# Replacements in a minibinder against a carboxypeptidase-like regulatory domain

The starting design was a 93-residue minibinder that sat with both helices and strands against a carboxypeptidase-like regulatory domain-containing protein from Flavobacteriaceae. Every structure and binding effect described here was predicted by computation, not measured.

Target sequence: MRKTVLILIILISNLTFSQTEKAELKMKTEFRRLTGNLTDDDGQPFPGQNIMIKGTNIGTQTDLDGNFCLIIPKDKKVFIELPFCFDQIFREIEPTDKTIEMQIGKGKRKTKKAWRNYDKIKAELNSELYKIYNSD

Starting design: MIDASDYEEQIKAEALRELYKEDKKFRKLKPDRIKSKPKGEDDGKPVWNVYVAAKDEDGDPVVEVEFDIQARYRSPDGKPLFNPVGDPKIRLN

Co-folded model of the target and the binder:
């Protein structure tokens, strides 16, 4: 009498489980870890700093040791900015970059180059990042 | 529903950053006792008032910091990432 309802419940449960496995596989195959450390101008840890993927609202925060871990697209260049910071640090992250070290007051040439490269591709990049981080 | 009390490590780290901005000597303080309470909205997003006491390496109270936070950002897994709102209030012991 309720076999149709039971079958439907089983099908709904299987769909939910399959969607979870698909999301986990997507995370493993489409994303990677970028780790790093942020120090002040004396080389001491700089905690509590948001590290943001430019063009998104996605980021992470440095911990009490100045360490952070950010999940980024595996095979795509991204750019990192530090909102509300003393220093206008901006960094280009290549697909091969696994770690990054940043220090307040250092890397002005890297920041300048990163802005030039970002300005060239930002429209396409930001559209792609929106799709990547807001896909079902 | 977001509850700021579930994110004490972010609050401690932000408190230490605010204290560092006041005086670099505070970078070695140990954030301690944390309180949070809802404070309404800013631009349609919830805001919390947070309080953090910080002590020195000997455990003596040094400073109290009070500031507002909201979650305009998120981590890749969808969890809130807090940002400060306005200026902190800092009281020396």
């Amino acid at each position: 009498m309720r076999k149709t309802v039971l079958i439907l419940i089983i099908l709904i449960s299987n769909l939910t489980f399959s969607q979870t496995e698909k999301a986990e596989l997507k995370m493993k195959t489409e994303f990677r870890r970028l780790t790093g450390n942020l120090t002040d101008d004396d080389g001491q840890p700089f905690p509590g700093q948001n590290i943001m993927i430019k063009g998104t609202n996605i980021g992470t925060q440095t911990d009490l040791d100045g360490n952070f871990c950010l999940i980024i697209p595996k095979d795509k260049k991204v750019f990192i900015e530090l909102p509300f910071c003393f220093d206008q640090i901006f960094r280009e992250i290549e697909p091969t970059d696994k770690t990054i070290e940043m220090q307040i007051g250092k890397g002005k040439r890297k920041t300048k180059k990163a802005w030039r490269n970002y300005d060239k591709i930002k429209a396409e990049l930001n559209s792609e990042l929106y799709k990547i981080y807001n896909s079902d | 529903m977001i509850d700021a009390s579930d994110y004490e490590e972010q609050i401690k780290a932000e408190a230490l950053r605010e204290l560092y901005k006041e005086d670099k000597k505070f970078r070695k303080l140990k954030p301690d006792r944390i309180k949070s309470k809802p404070k309404g909205e800013d631009d349609g997003k919830p805001v919390w008032n947070v309080y953090v006491a910080a002590k020195d390496e000997d455990g003596d109270p040094v400073v109290e910091v009070e500031f507002d936070i909201q979650a305009r950002y998120r981590s890749p897994d969808g969890k809130p990432l807090f940002n400060p709102v306005g200026d902190p209030k800092i009281r020396l012991n």

On the binder's first helix, Q10 rested on target Q61, L16 on target P47 and L64, R17 on target F46, G48 and Q49, and Y20 on target D40, F46 and F86. From the second helix, K24 formed salt bridges with target D41 and D42. On the strands, binder R74 paired its backbone with target N57 and G59, Y73 lay against target M52 and N57, and the F82 backbone hydrogen-bonded to target N50.

All replacements were in the binder, and each variant was built on the best design so far.

## E14->I

With E14->I, the binder was predicted to bind better than the starting design. On the first helix, glutamate had only grazed target G48 and Q61, whereas isoleucine packed against Q61, probably offering it a better nonpolar surface. Hydrogen bonds also appeared from binder R17 to target Q49 and from the binder's F82 backbone to target Q61, while those to the backbones of target G48 and Y133 disappeared. I14 was carried forward.

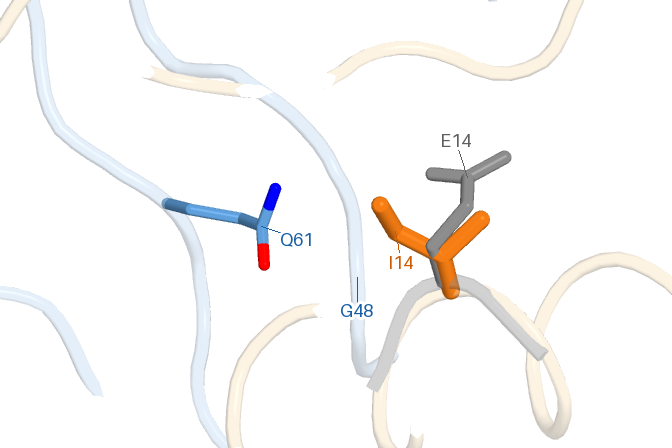
E14->I beside target G48 and Q61, with the old side chain gray, the new one orange and target residues blue. These views use one predicted model apiece and draw its polar contacts as dashes; the text counts only contacts that most of the models share.

## E22->A

E22->A left predicted binding about the same. Neither side chain made lasting contact with the target from this first-helix position, and E22 stayed.

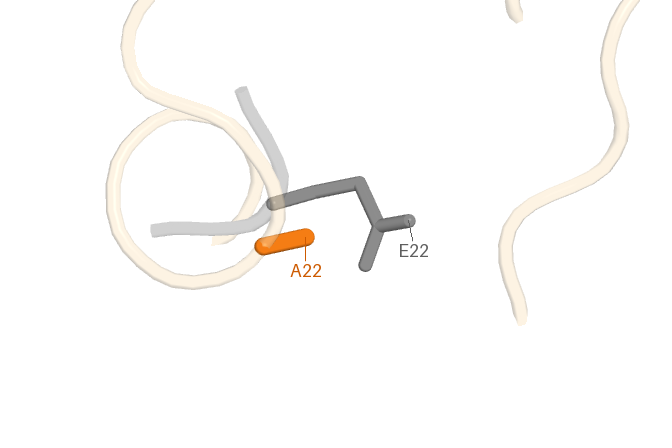
E22->A, with no target residue near enough to draw.

## R17->F

The R17->F variant was predicted to bind worse and was dropped. Phenylalanine still lay against target F46 and G48, but lost contact with target Q49 and the hydrogen bond to the target's F84 backbone. Its ring has no hydrogen-bond donor, suggesting that packing alone was insufficient here.

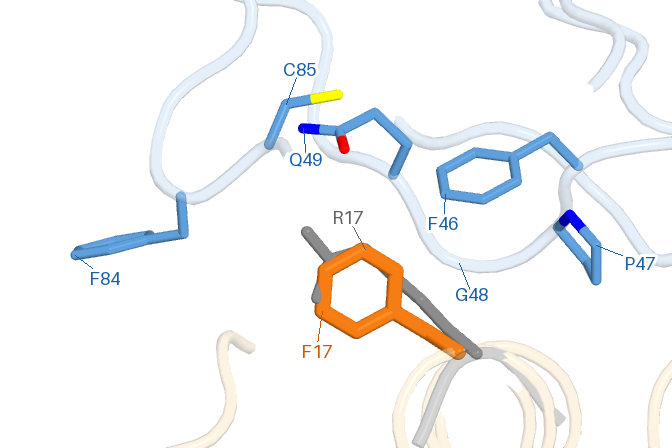
R17->F among target F46, G48, Q49 and F84.

## Q10->L

Predicted binding worsened with Q10->L. Leucine rested on target Q61 as glutamine had, but binder I14 and F82 lost their contacts with that residue, and binder Y20 left target F86. The polar glutamine may have helped to seat its neighbors around target Q61, and it was retained.

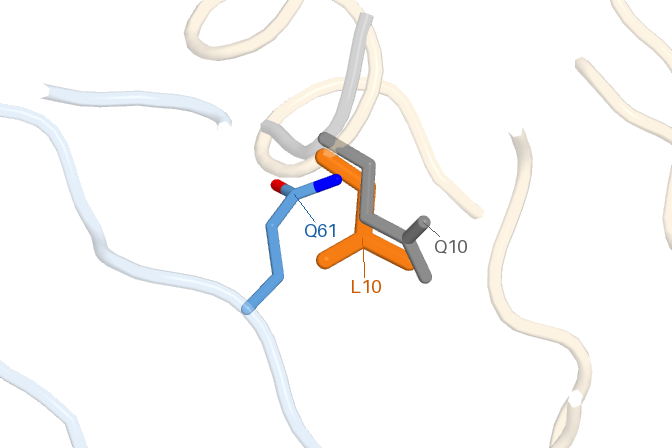
Q10->L next to target Q61.

## Y73->V and P76->S

Together, Y73->V and P76->S made little difference to predicted binding. The third strand slipped by one residue: V73 took over R74's backbone pairing with target N57 and G59, while binder R72 inherited the tyrosine's packing on target M52 and N57. In the loop, serine only brushed target I71, where proline had lain against I58 and I71. The shift may have compensated for the smaller side chains. Neither replacement was kept.

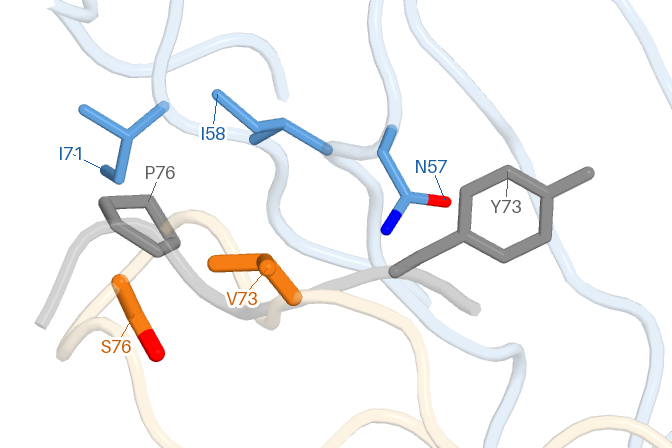
Y73->V and P76->S near target N57, I58 and I71, with the old binder laid onto the new pose.

## Y73->R and R74->Q

The variant combining Y73->R and R74->Q was predicted to bind worse. Tyrosine had covered target M52, N57, P83 and F84, of which arginine kept only M52. Q74 preserved the strand pairing, but binder F82 lost its hydrogen bond to target N50. Losing the broad aromatic ring was a plausible cause, although the two effects could not be separated. Both replacements were discarded.

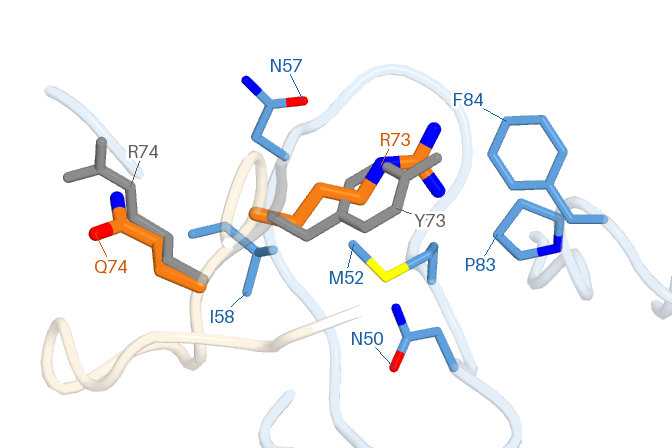
Y73->R and R74->Q with target M52, N57, I58, P83 and F84.

## R17->H

R17->H gave a binder predicted to bind worse. Histidine kept the packing and the hydrogen bond to target Q49, and added contact with target P47. It lost the bond to the target's F84 backbone, probably being too short to reach both partners. R17 remained.

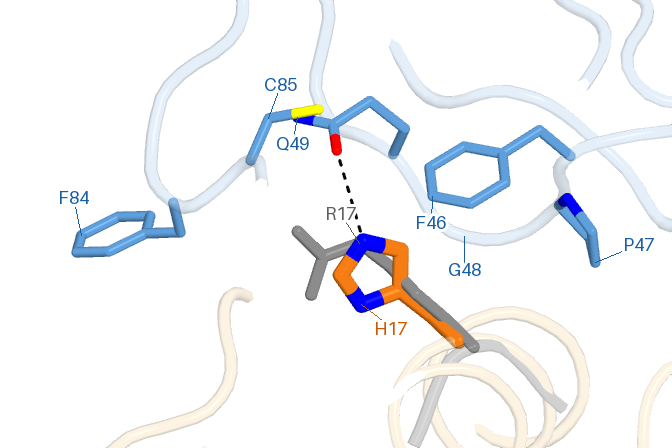
R17->H among target F46, P47, Q49 and F84.

## P76->Q

After P76->Q, the design was predicted to bind better and became the best design so far. Proline had touched target I58 and I71, and glutamine touched only I71, so the contacts did not explain the gain. Removing proline's backbone constraint may have eased the loop.

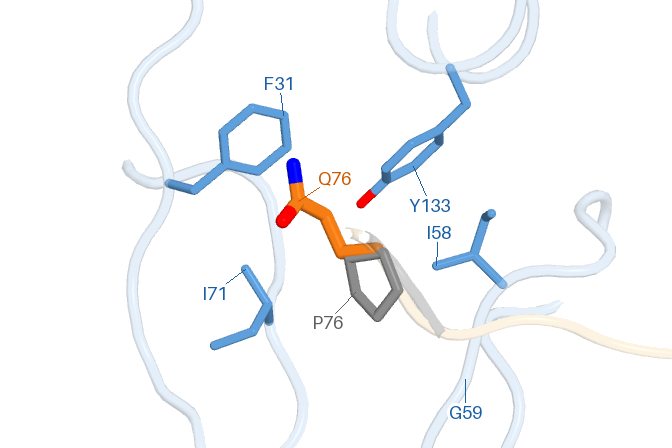
P76->Q near target F31, I58 and I71.

## R74->L

R74->L was predicted to make binding worse and was not kept. Leucine preserved the backbone pairing with target N57 and G59 and the packing on target I58, and binder Q76 and L81 even gained contacts. These contacts left the decline unexplained.

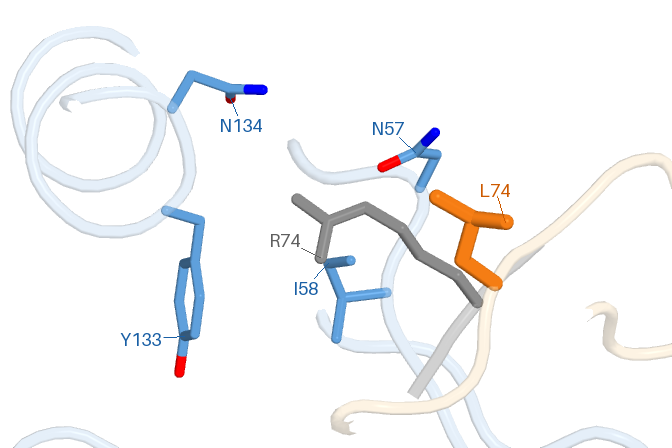
R74->L beside target N57, I58, Y133 and N134.

## R72->M and N83->A

With R72->M and N83->A on the third and fourth strands, the variant was predicted to bind better. Methionine only skimmed target F84, which arginine had packed against, and position 83 barely reached target N50 before or after. Binder Y73 meanwhile exchanged contact with target F84 for N50. That adjustment may have helped, but neither replacement could be credited alone. Both were carried forward.

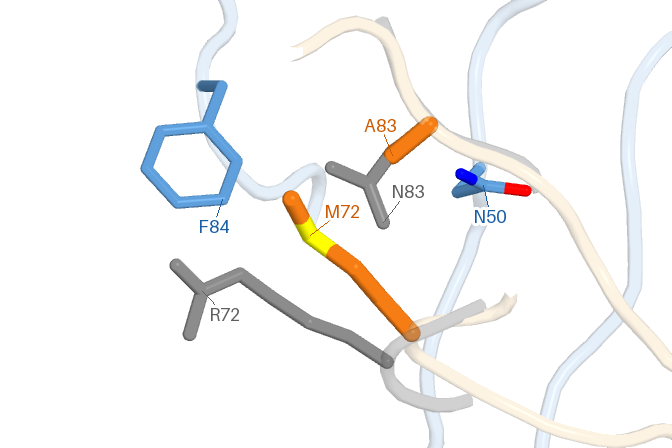
R72->M and N83->A with target N50 and F84.

## K30->R

Predicted binding was essentially unchanged by K30->R. This first-strand position kept its positive charge and had no stable target contact with either residue. K30 stayed.

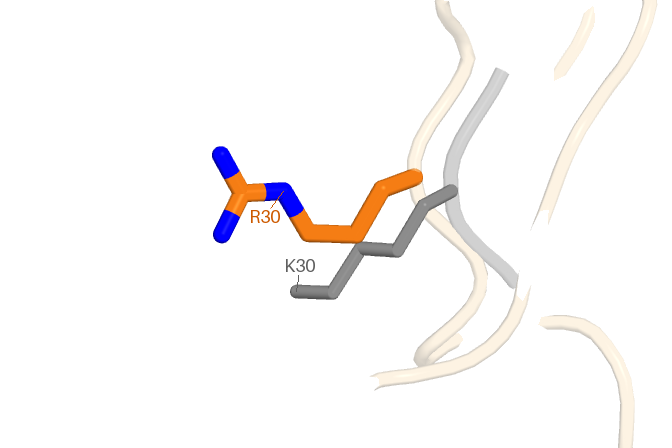
K30->R, with no target residue within drawing distance.

## L16->K and F82->H

The pair L16->K and F82->H was predicted to bind far worse and was discarded. Lysine kept leucine's contact with target P47 and added L64, histidine kept the backbone hydrogen bonds to target N50 and Q61, and binder I14 came away from target Q61. Such modest changes did not account for the size of the loss. A charge against nonpolar target residues could have been costly, as could a more polar ring on the fourth strand.

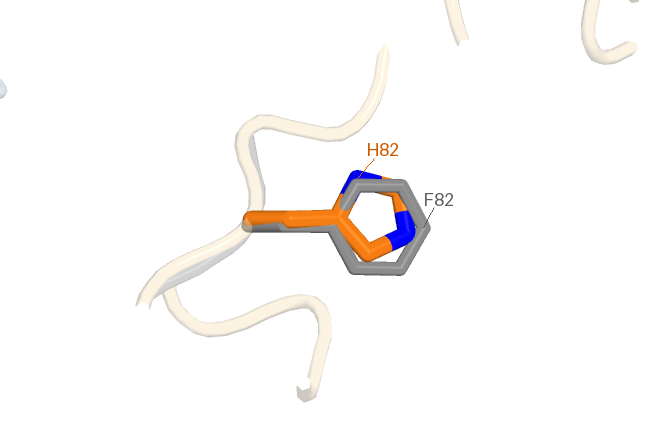
F82->H, with no target residue close enough to show.

## R17->Y

With R17->Y, predicted binding was worse. Tyrosine hydrogen-bonded to the backbones of target F84 and F86, but gave up the bond to target Q49 and the packing on G48. Binder I14 and F82 also lost their contacts with target Q61. Of the residues tried here, only arginine bonded to both target Q49 and F84, which probably explained its advantage. It was retained.

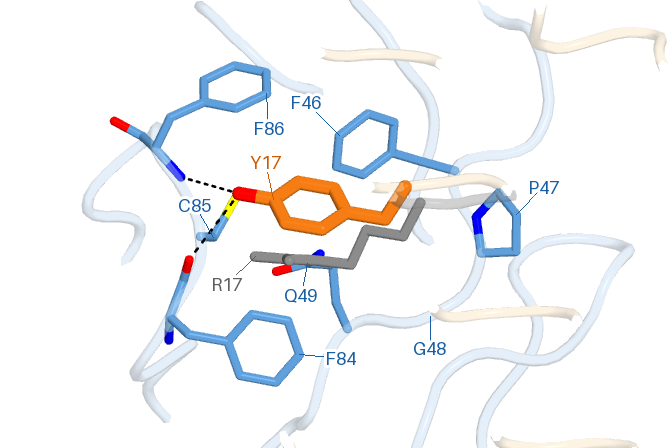
R17->Y among target F46, Q49, F84 and F86.

## Y73->A

The Y73->A variant was predicted to bind worse. Tyrosine had spanned target N50, M52 and P83, while alanine reached only M52. This suggested that the patch favored a broad side chain, at least when the strand did not slip as it had in the valine variant. Y73 stayed.

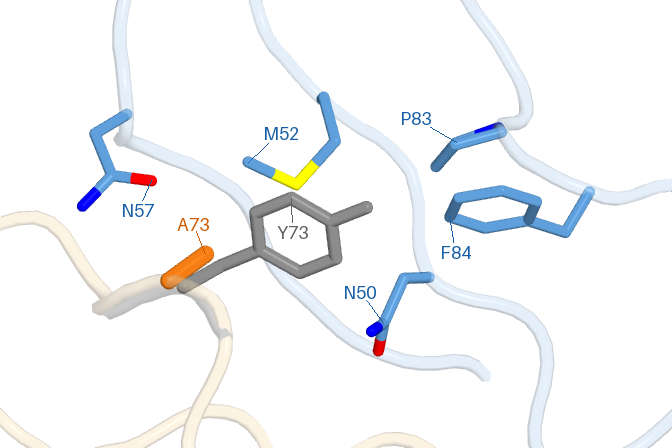
Y73->A facing target N50, M52 and P83.

## A83->P

A83->P produced a design predicted to bind far worse. Alanine had hardly touched target N50. Proline packed against target F84, as did binder M72 and Y73, but binder Y73 and F82 lost their contacts with target N50, and binder L16 left target P47. Proline lacks a backbone NH and restricts the chain, so it probably distorted the fourth strand. A83 was retained.

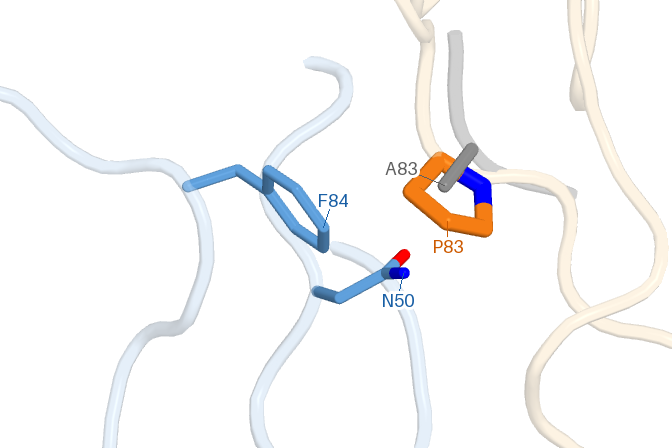
A83->P near target N50 and F84.

## E9->M

E9->M was predicted to bind about as well as the best design so far and was not adopted. On the first helix, glutamate had only grazed target L64, and methionine found no lasting contact.

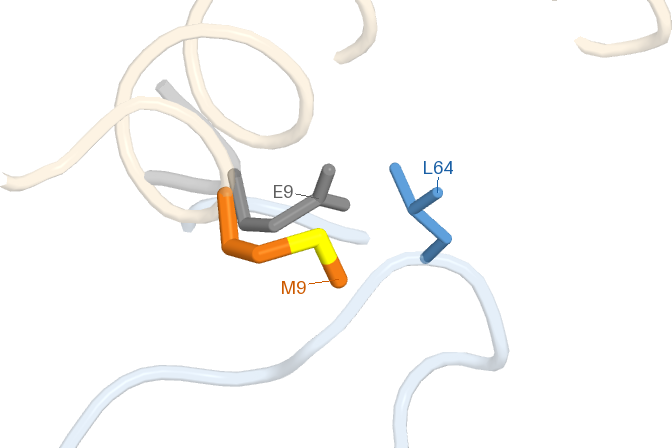
E9->M near target L64.

## The design with E14->I, R72->M, P76->Q and N83->A

The best design overall carried these four replacements. It was predicted to bind far better than the starting design, and its interface was modelled with confidence.

Final design: MIDASDYEEQIKAIALRELYKEDKKFRKLKPDRIKSKPKGEDDGKPVWNVYVAAKDEDGDPVVEVEFDIQAMYRSQDGKPLFAPVGDPKIRLN

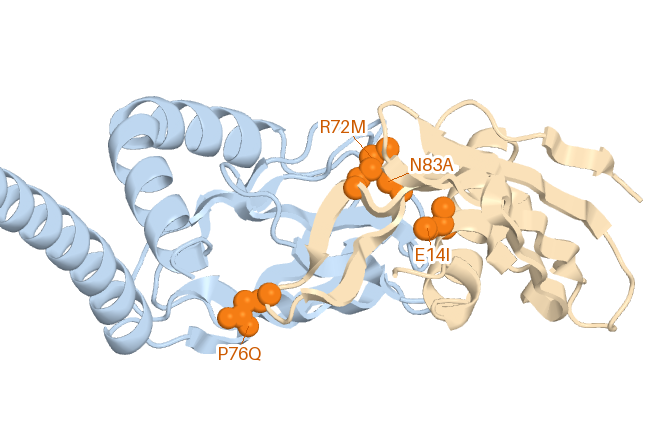
The final complex, with the target pale blue, the binder pale orange and side chains that differ from the start as orange spheres.

## What the predictions favored against this target

On the binder's first helix, the predictions favored glutamine at 10 and isoleucine at 14 against target Q61, and arginine at 17 bridging target Q49 and the F84 backbone. Nonpolar L16 covered target P47. Binder Y20 lay against target F46 and F86, and positively charged K24 and R27 met the target's acidic D40 to D42 loop, though these three were never varied.

On the binder's strands, the predictions favored tyrosine at 73 over target M52 and P83, arginine at 74 with its backbone paired to target N57 and G59, and an F82 backbone bonded to target N50 and Q61. Glutamine was preferred to proline at loop position 76, and M72 and A83 were favored as a pair.

The predictions argued against rings at binder position 17, leucine at 10 or 74, alanine at 73, and R73 combined with Q74. They argued most strongly against proline at 83 and K16 combined with H82. Replacements at 9, 22 and 30 offered little, and added contacts did not improve predicted binding when established hydrogen bonds to target Q49, N50 or F84 were lost.